# Reshaping a minibinder against a Cache domain protein

The starting design is a 93-residue helical minibinder that rests its first and fourth helices against a Cache domain-containing protein from Betaproteobacteria. All structures and binding outcomes here come from computer prediction, not experiment.

Target sequence: MKSLVLLSAMLALSAGPAFAGEKDDATRMVNEAAAAAAKDKNGTVAEIGNKGGRFVKGEVYVFAYDLGGTMVAHPINPKLIGKNLLEVPDADGKLFRKDIISGVTATGAATVRYKYKNPKSGAVEEKVTHCKKAADLAICAGYYE

Starting binder: MRRRERDLREMRRLGAEIFQAAEFADNSRELIRLLREFQKAVRRLFPGNRRLARRVRRDIRELLRELSSSGDHLDVAFKFLRRYSRPISKAAR

In silico complex, binder last:
Amino acid sequence: MKSLVLLSAMLALSAGPAFAGEKDDATRMVNEAAAAAAKDKNGTVAEIGNKGGRFVKGEVYVFAYDLGGTMVAHPINPKLIGKNLLEVPDADGKLFRKDIISGVTATGAATVRYKYKNPKSGAVEEKVTHCKKAADLAICAGYYE
Amino acid sequence: MRRRERDLREMRRLGAEIFQAAEFADNSRELIRLLREFQKAVRRLFPGNRRLARRVRRDIRELLRELSSSGDHLDVAFKFLRRYSRPISKAAR
């Protein structure tokens, strides 16, 4: 009786969905930032840039490009703001930001996969980034798989 | 796999690492290491191409000087990409 209960509890505890949580956070935060930007573009750009704000949660953060591919909001690295990143490749040579801008322009959304450094681990990992068009911006958040 | 294709893939990987180091670095250490590694990789992968080796050595030295004086990691990384966005094999012709 006692050993069976302990085994069941241990199995339930070991099944934590850490990556599923970050995917859900990225999706929710993009939707929230897009809805906010549709109401107040400039206020939302400022809020996205706030490292301590609601658009940063653990490793997941919202960032934004204009539709020309220039970074307009980034909470972690503000030095990117004003830089056009279209020609900057990932580790495999993929110009994934062109796919982001093309997708959000054509259909209002994009999801891209690319190889990028995870600042937490220090390693190049596969990142999945979801983007939505709002207020003439591509509003994005990603998670590492 | 052909050596030339492997060499070009390595060069592209180093280029991407250079920009990502410029994006995430709190200091210049990793960016300096990667720029010097690119210079070494050119000599290793294109032995005997003295023209390319001299060009790369000059360019990396210039970029390191700019990094030291300005501290602008992203500007240095963009200048690097502008010079090496084409395949190294094209630049060596």

On binder helix 1, F19 lies against the target's L85 and V88, while Q20, E23 and F24 gather around its Y116. Q20 hydrogen-bonds to the backbone of target K117, and E23 to target N77 and Y116. On helix 4, L74 meets the target's K79 and L80, F78 its K83 and L85, and L81 its V88.

Each candidate is built on the running best, initially this design, and compared with it.

## R to H at position 12, L to I at position 81

Taken as a pair, these swaps may well bind the target more tightly, by the model's estimate. Binder R12 only grazes target G93, whereas H12 settles against it, perhaps because a compact ring suits a residue with no side chain. Binder I81 trades leucine's contact with V88 for a light touch on the target's E87 and P89. Either could be responsible, and both carry forward.

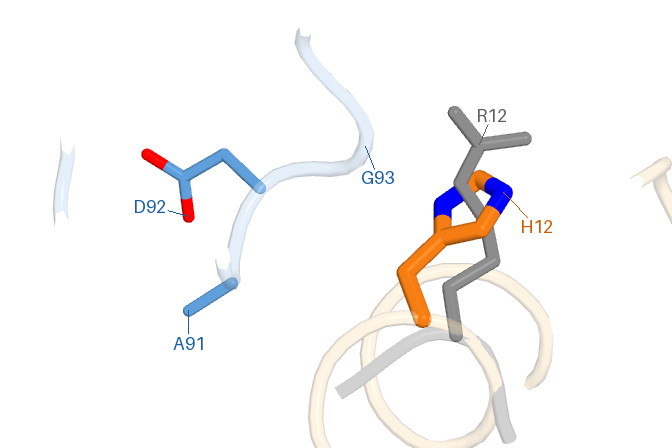
R to H at position 12 near target A91, D92 and G93, with the old side chain gray, the new one orange and target residues blue. Each close-up shows one of several predicted models, with close polar atoms joined by dashes; the discussion ignores those that don't recur across predictions.

## F to I at position 19, E to L at position 23

Under these swaps, the interface is predicted to weaken. Binder residue 19 moves from target V88 to P89. Leucine at 23 cannot hydrogen-bond to target Y116, and its backbone bond switches from N77 to K79. Binder H12 and Q20 also lose contacts, which I81's new contact with V88 apparently cannot offset. The pair is dropped.

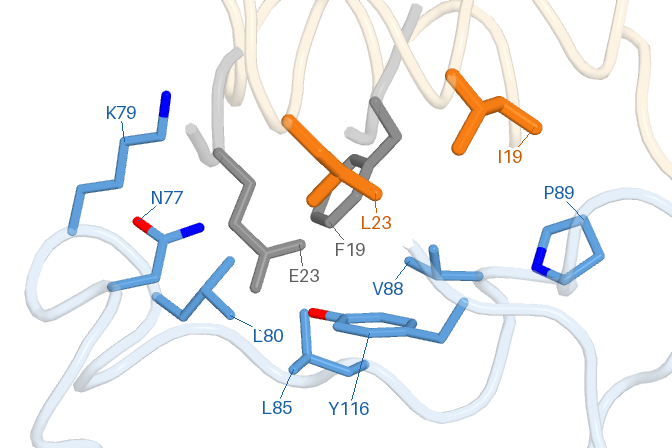
F to I at position 19 and E to L at position 23, with target N77, K79, V88, P89 and Y116.

## A to L at position 16, E to D at position 23

The computed outcome is strongly negative for binding, and the model cannot place this binder reliably. Leucine adds bulk where binder A16 sits against target A91, and aspartate may be too short to reach target Y116 as E23 does. Both explanations are guesses, and neither swap stays.

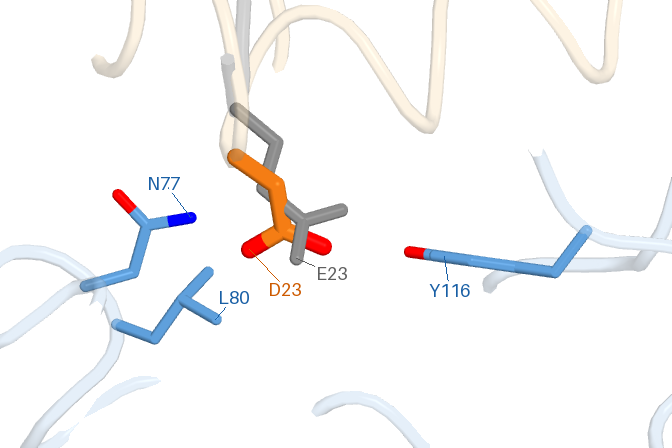
E to D at position 23, overlaid on the earlier design's pose beside target N77, L80 and Y116.

## A to R at position 16, F to S at position 78

According to the model, this pair sharply decreases binding. Binder R16 reaches the target's P89, A91 and D92, bonding to the A91 backbone. But little S78 only brushes L85, where phenylalanine covered target K83, L85 and V88. The binder shifts, gaining salt bridges to target R97 and K83 while H12 and Q20 lose their grip. Lost hydrophobic cover may outweigh the new polar contacts, and the pair is discarded.

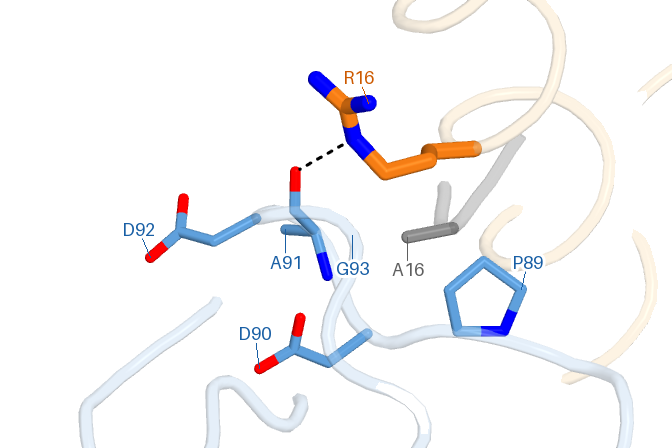
A to R at position 16 beside the target stretch from P89 to G93.

## F to Q at position 24

Per the model, this swap probably leaves affinity about the same. Binder F24 leans on target Y116, while glutamine instead hydrogen-bonds to the backbone of target K117. The exchange looks even, and the running best is unchanged.

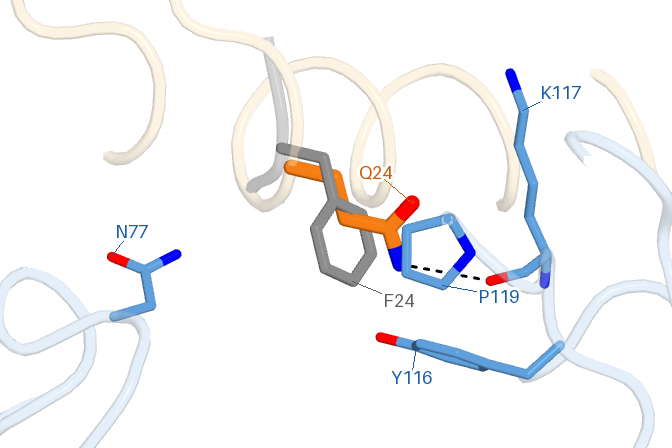
F to Q at position 24 near target Y116 and K117.

## E to R at position 23, F to W at position 78

This candidate is expected to bind far less tightly, and no trustworthy docking emerges. Arginine reverses the binder's charge beside target N77 and Y116, while tryptophan enlarges the ring facing target K83, L85 and V88. Either might disrupt the fit, and both are set aside.

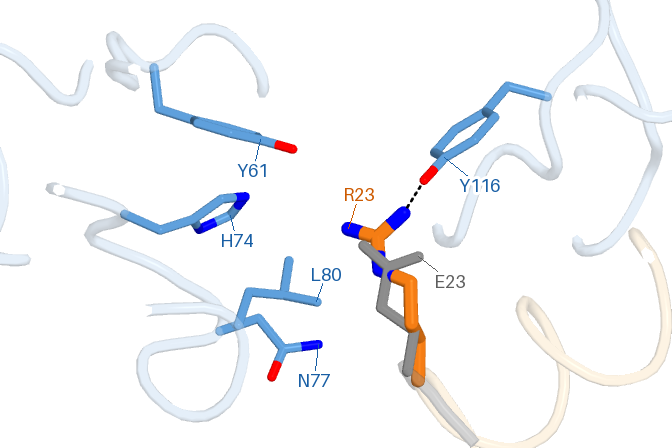
E to R at position 23 with target N77, L80 and Y116.

## F to L at position 78

With this swap, the modelled interface becomes stronger. Binder L78 keeps the contacts with target K83 and L85 but gives up V88. Around it, binder F19 gains L85, I81 gains V88, and D72 forms a salt bridge with K83. A smaller side chain that is still hydrophobic seems to let its neighbors settle in. This becomes the running best.

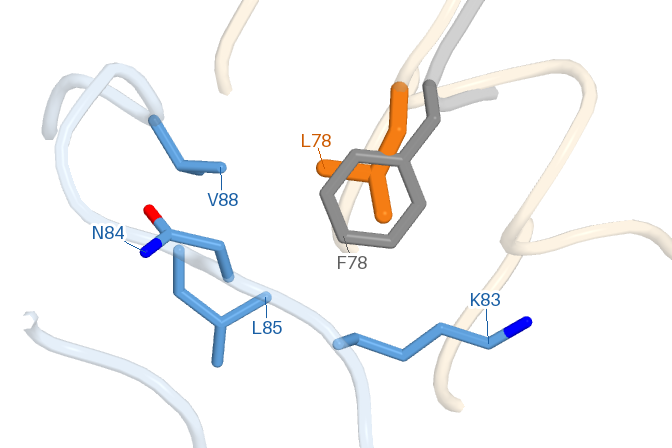
F to L at position 78 facing target K83, L85 and V88.

## Q to E at position 20, F to Q at position 24, L to I at position 74

Computed against the running best, the trio is positive for binding. Binder E20 loses glutamine's bond to the target K117 backbone but stays against that lysine, where a negative charge plausibly helps. Q24 gives up the ring's packing with Y116 and K117, only skimming K79 and K117. Binder I74 adds target K83 to its contacts with K79 and L80. The credit cannot be divided, and all three carry forward.

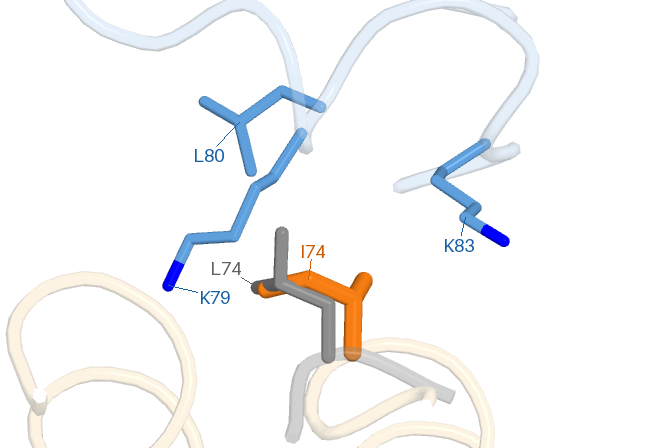
L to I at position 74 against target K79, L80 and K83.

## N to A at position 49, S to R at position 69

The model says these swaps decrease binding. Binder position 49 lies in a loop and position 69 in helix 3, and neither holds a lasting contact with the target before or after. The contacts offer no explanation, and the pair is dropped.

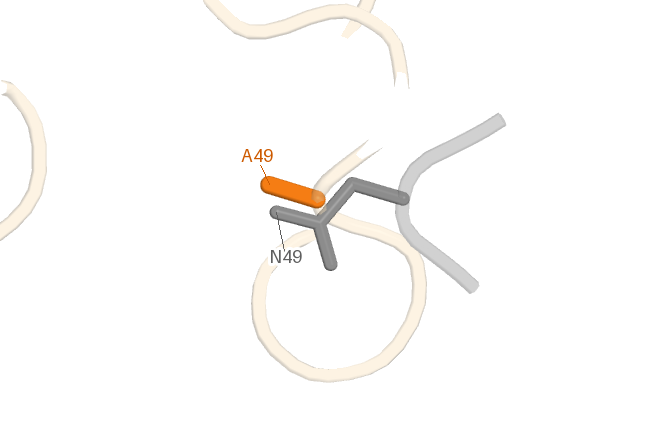
N to A at position 49, with no target residue near enough to draw.

## F to Y at position 19, L to E at position 78

Per the model, this pair probably lowers affinity greatly, leaving the binder's placement uncertain. Binder F19 and L78 together cover the target's hydrophobic L80, L85 and V88. Burying a hydroxyl and a carboxylate there would likely be costly, though their separate effects are unknown. Neither is kept.

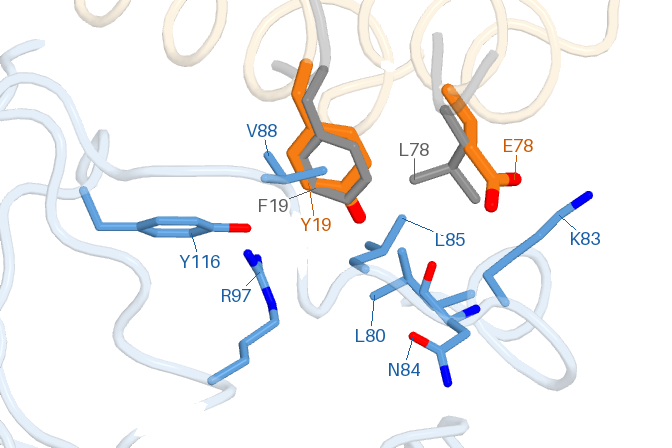
F to Y at position 19 and L to E at position 78, around target L80, K83, L85 and V88.

## D to N at position 72

Taken alone, this swap is predicted to loosen binding. D72, in a binder loop, forms a salt bridge with target K83, which the similarly sized but neutral asparagine hardly reaches. Binder E23 also bonds to N77 through its side chain instead of its backbone. The lost charge is the likeliest cause, and D72 stays.

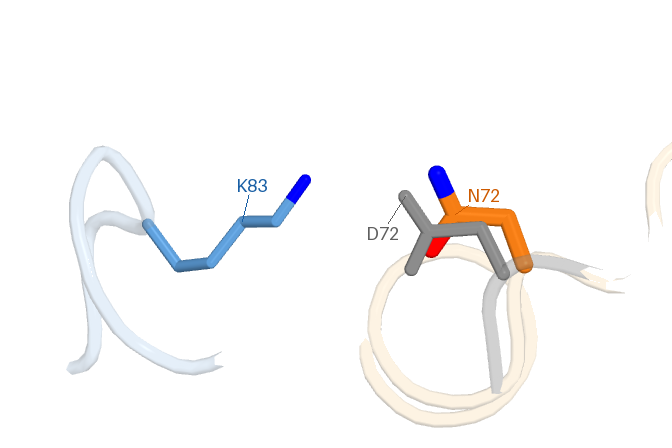
D to N at position 72 beside target K83.

## A to H at position 21

Under this swap, the computed interface grows weaker. Neither residue makes a consistent target contact from this spot on binder helix 1, so the contacts leave the result unexplained. Alanine remains.

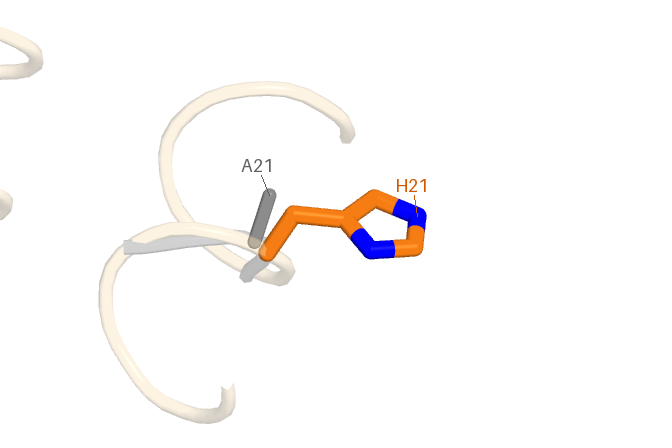
A to H at position 21, with no target residue within drawing range.

## D to N at position 7, A to H at position 21, N to A at position 49

The computed result is heavily negative for binding. Binder positions 7 and 49 stay clear of the target, and H21 just grazes target K117. Yet binder F19 loses target L80, and A22 and E23 lose their backbone bonds to target K79. Helix 1 may be seated less well, and all three swaps are discarded.

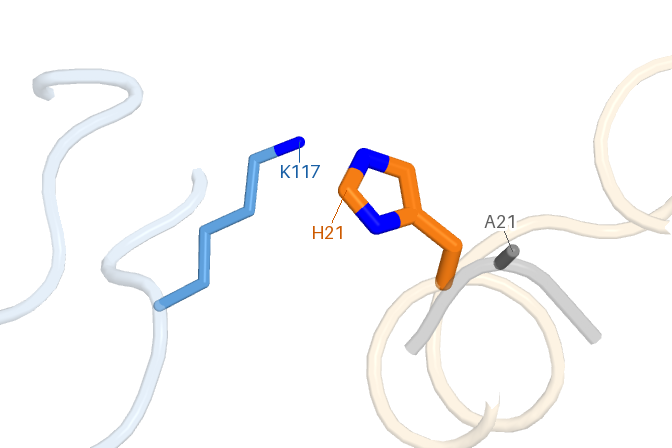
A to H at position 21 near target K117.

## E to L at position 20

According to the model, this swap decreases binding. Binder E20 rests against target K117, while leucine makes only faint contact. Losing both the close fit and the opposite charge is a plausible cause, so E20 stays.

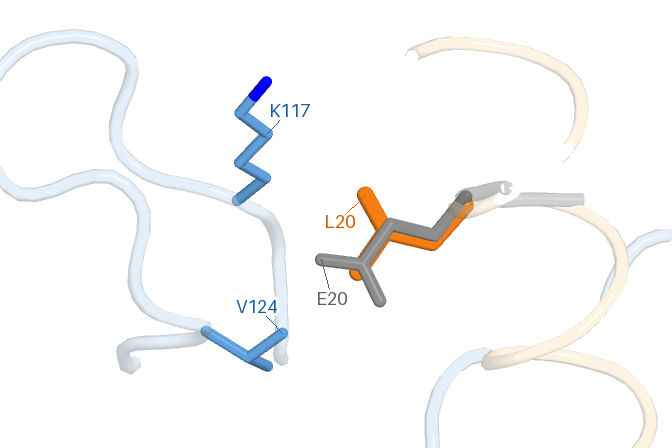
E to L at position 20 with target K117 and V124.

## F to H at position 19, E to K at position 23, I to L at position 81

Per the model, these swaps probably cut affinity steeply. The binder sits in a different pose, with none of the three positions reliably touching the target. Gone are F19's hydrophobic contacts, E23's hydrogen bonds and I81's fit against target E87, V88 and P89. A more polar ring and a reversed charge are both suspects, and the running best stands.

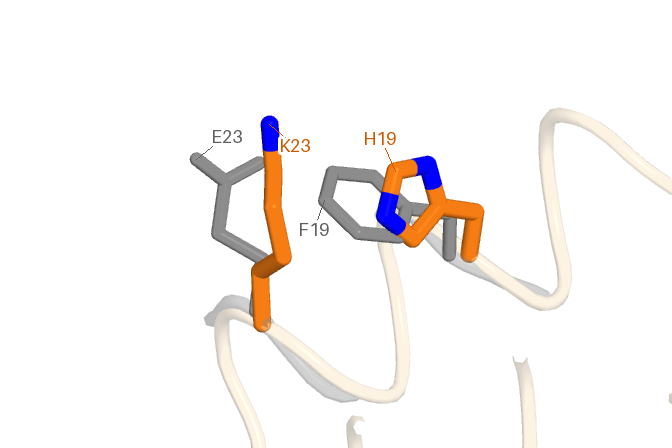
F to H at position 19 and E to K at position 23, with the old binder overlaid on the new pose and no target residue close enough to draw.

## A to F at position 16, E to Y at position 23, D to Y at position 72

Together, these swaps are expected to bind much less tightly. Binder F16 spreads from target D90 to A91 and Y116. Y23 lies along target N77, K79 and L80 and bonds to N77, but loses the Y116 bond, while Y72 abandons the K83 salt bridge. Binder A22, I74 and L78 each lose a contact too. The big rings may pry the surfaces apart, and none is kept.

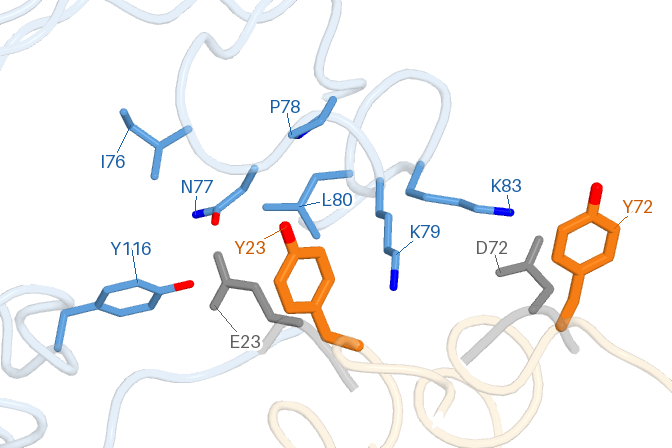
E to Y at position 23 and D to Y at position 72, with target N77, K79, L80, K83 and Y116.

## H to Y at position 12, I to L at position 81, R to N at position 86

Under this trio, the predicted interface weakens. Binder Y12 reaches target D92 as well as G93, while L81 keeps V88 and P89 but loses E87. Binder loop position 86 stays off the target. Binder I74 also slips off target L80, and E23's bond to N77 moves from backbone to side chain. No single cause stands out, and the swaps are dropped.

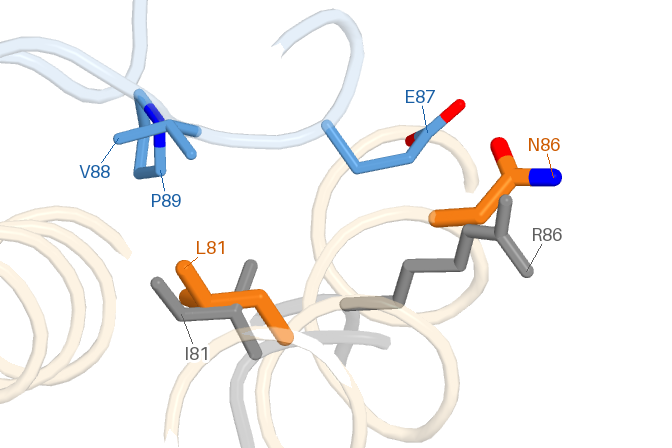
I to L at position 81 and R to N at position 86, with target E87, V88 and P89.

## E to R at position 20, A to M at position 25, R to K at position 86

Computed against the running best, this candidate is negative for binding. Binder R20 still meets target K117 but puts two positive charges close together, a likely penalty. M25 only skims target K79, as alanine did, and K86 stays out of contact. Binder I74 and L78 also lose target L80 and L85, respectively. The swaps go no further.

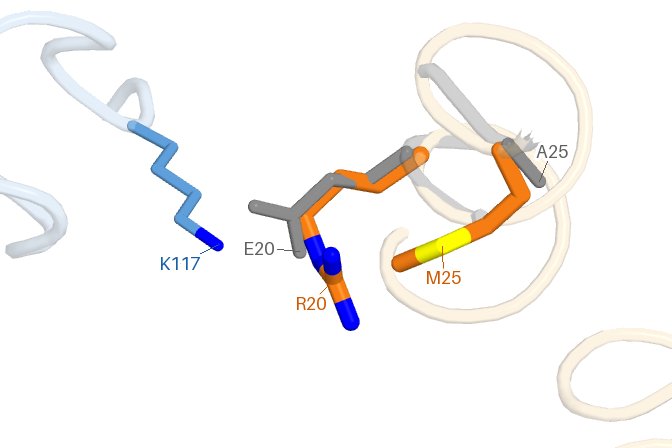
E to R at position 20 and A to M at position 25, with target K117.

## E to K at position 23

According to the model, this swap decreases binding. Binder K23 still touches target L80 and hydrogen-bonds to Y116, but its backbone bonds to N77 and K79 disappear. So do binder A22's bond to K79 and I74's contact with L80. A positive charge near target K79 may unsettle this end of helix 1, and E23 is retained.

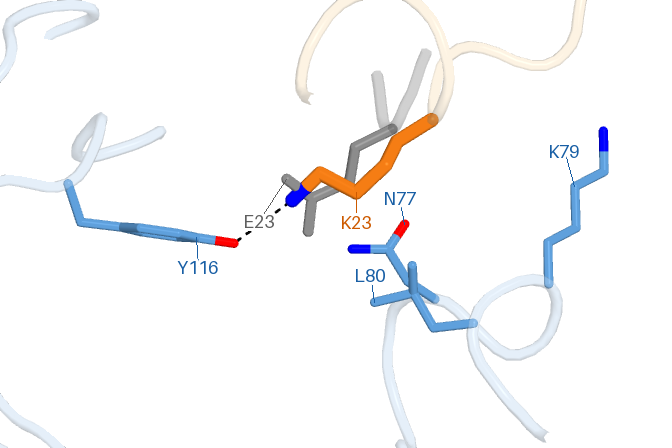
E to K at position 23 among target N77, K79, L80 and Y116.

## What this target wants from a binder

The best design overall carries H12, E20, Q24, I74, L78 and I81 as its changes. It is predicted to bind far better than the start, with a confidently modelled interface.

Final binder: MRRRERDLREMHRLGAEIFEAAEQADNSRELIRLLREFQKAVRRLFPGNRRLARRVRRDIRELLRELSSSGDHIDVALKFIRRYSRPISKAAR

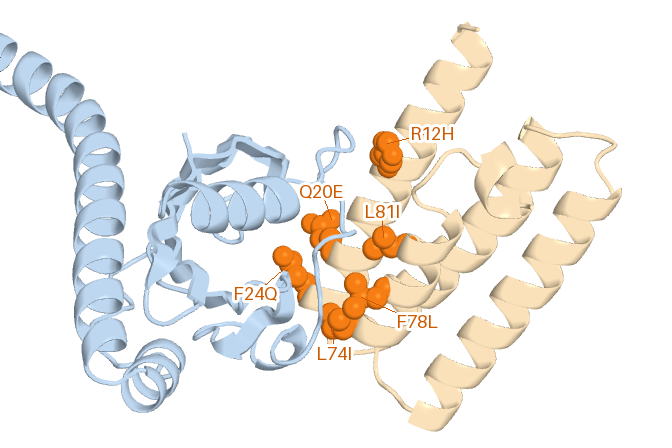
The final complex, with the target pale blue, the binder pale orange and side chains that differ from the start shown as orange spheres.

The predictions favor a hydrophobic center over the target's L80, L85, V88 and P89, built from binder F19 and medium-sized aliphatic residues at 74, 78 and 81. Position 78 gives the clearest evidence, since leucine beats phenylalanine as a lone swap. At the edge, binder H12 rests on target G93 and A16 on D90.

Around that center, they favor acids near the target's lysines: binder D72 and D75 form salt bridges with K83, and E20 lies against K117. Binder E23 hydrogen-bonds to target Y116 and, through its backbone, to N77 and K79, with A22 also bonding to K79. Position 24 accepts either phenylalanine or glutamine.

The predictions argue against removing the negative charge at binder positions 20, 23 or 72, and against histidine at 21, despite its lack of steady contact. Polar residues at 19 or 78 and bulk at 16 also look best avoided, though these appear only alongside other swaps.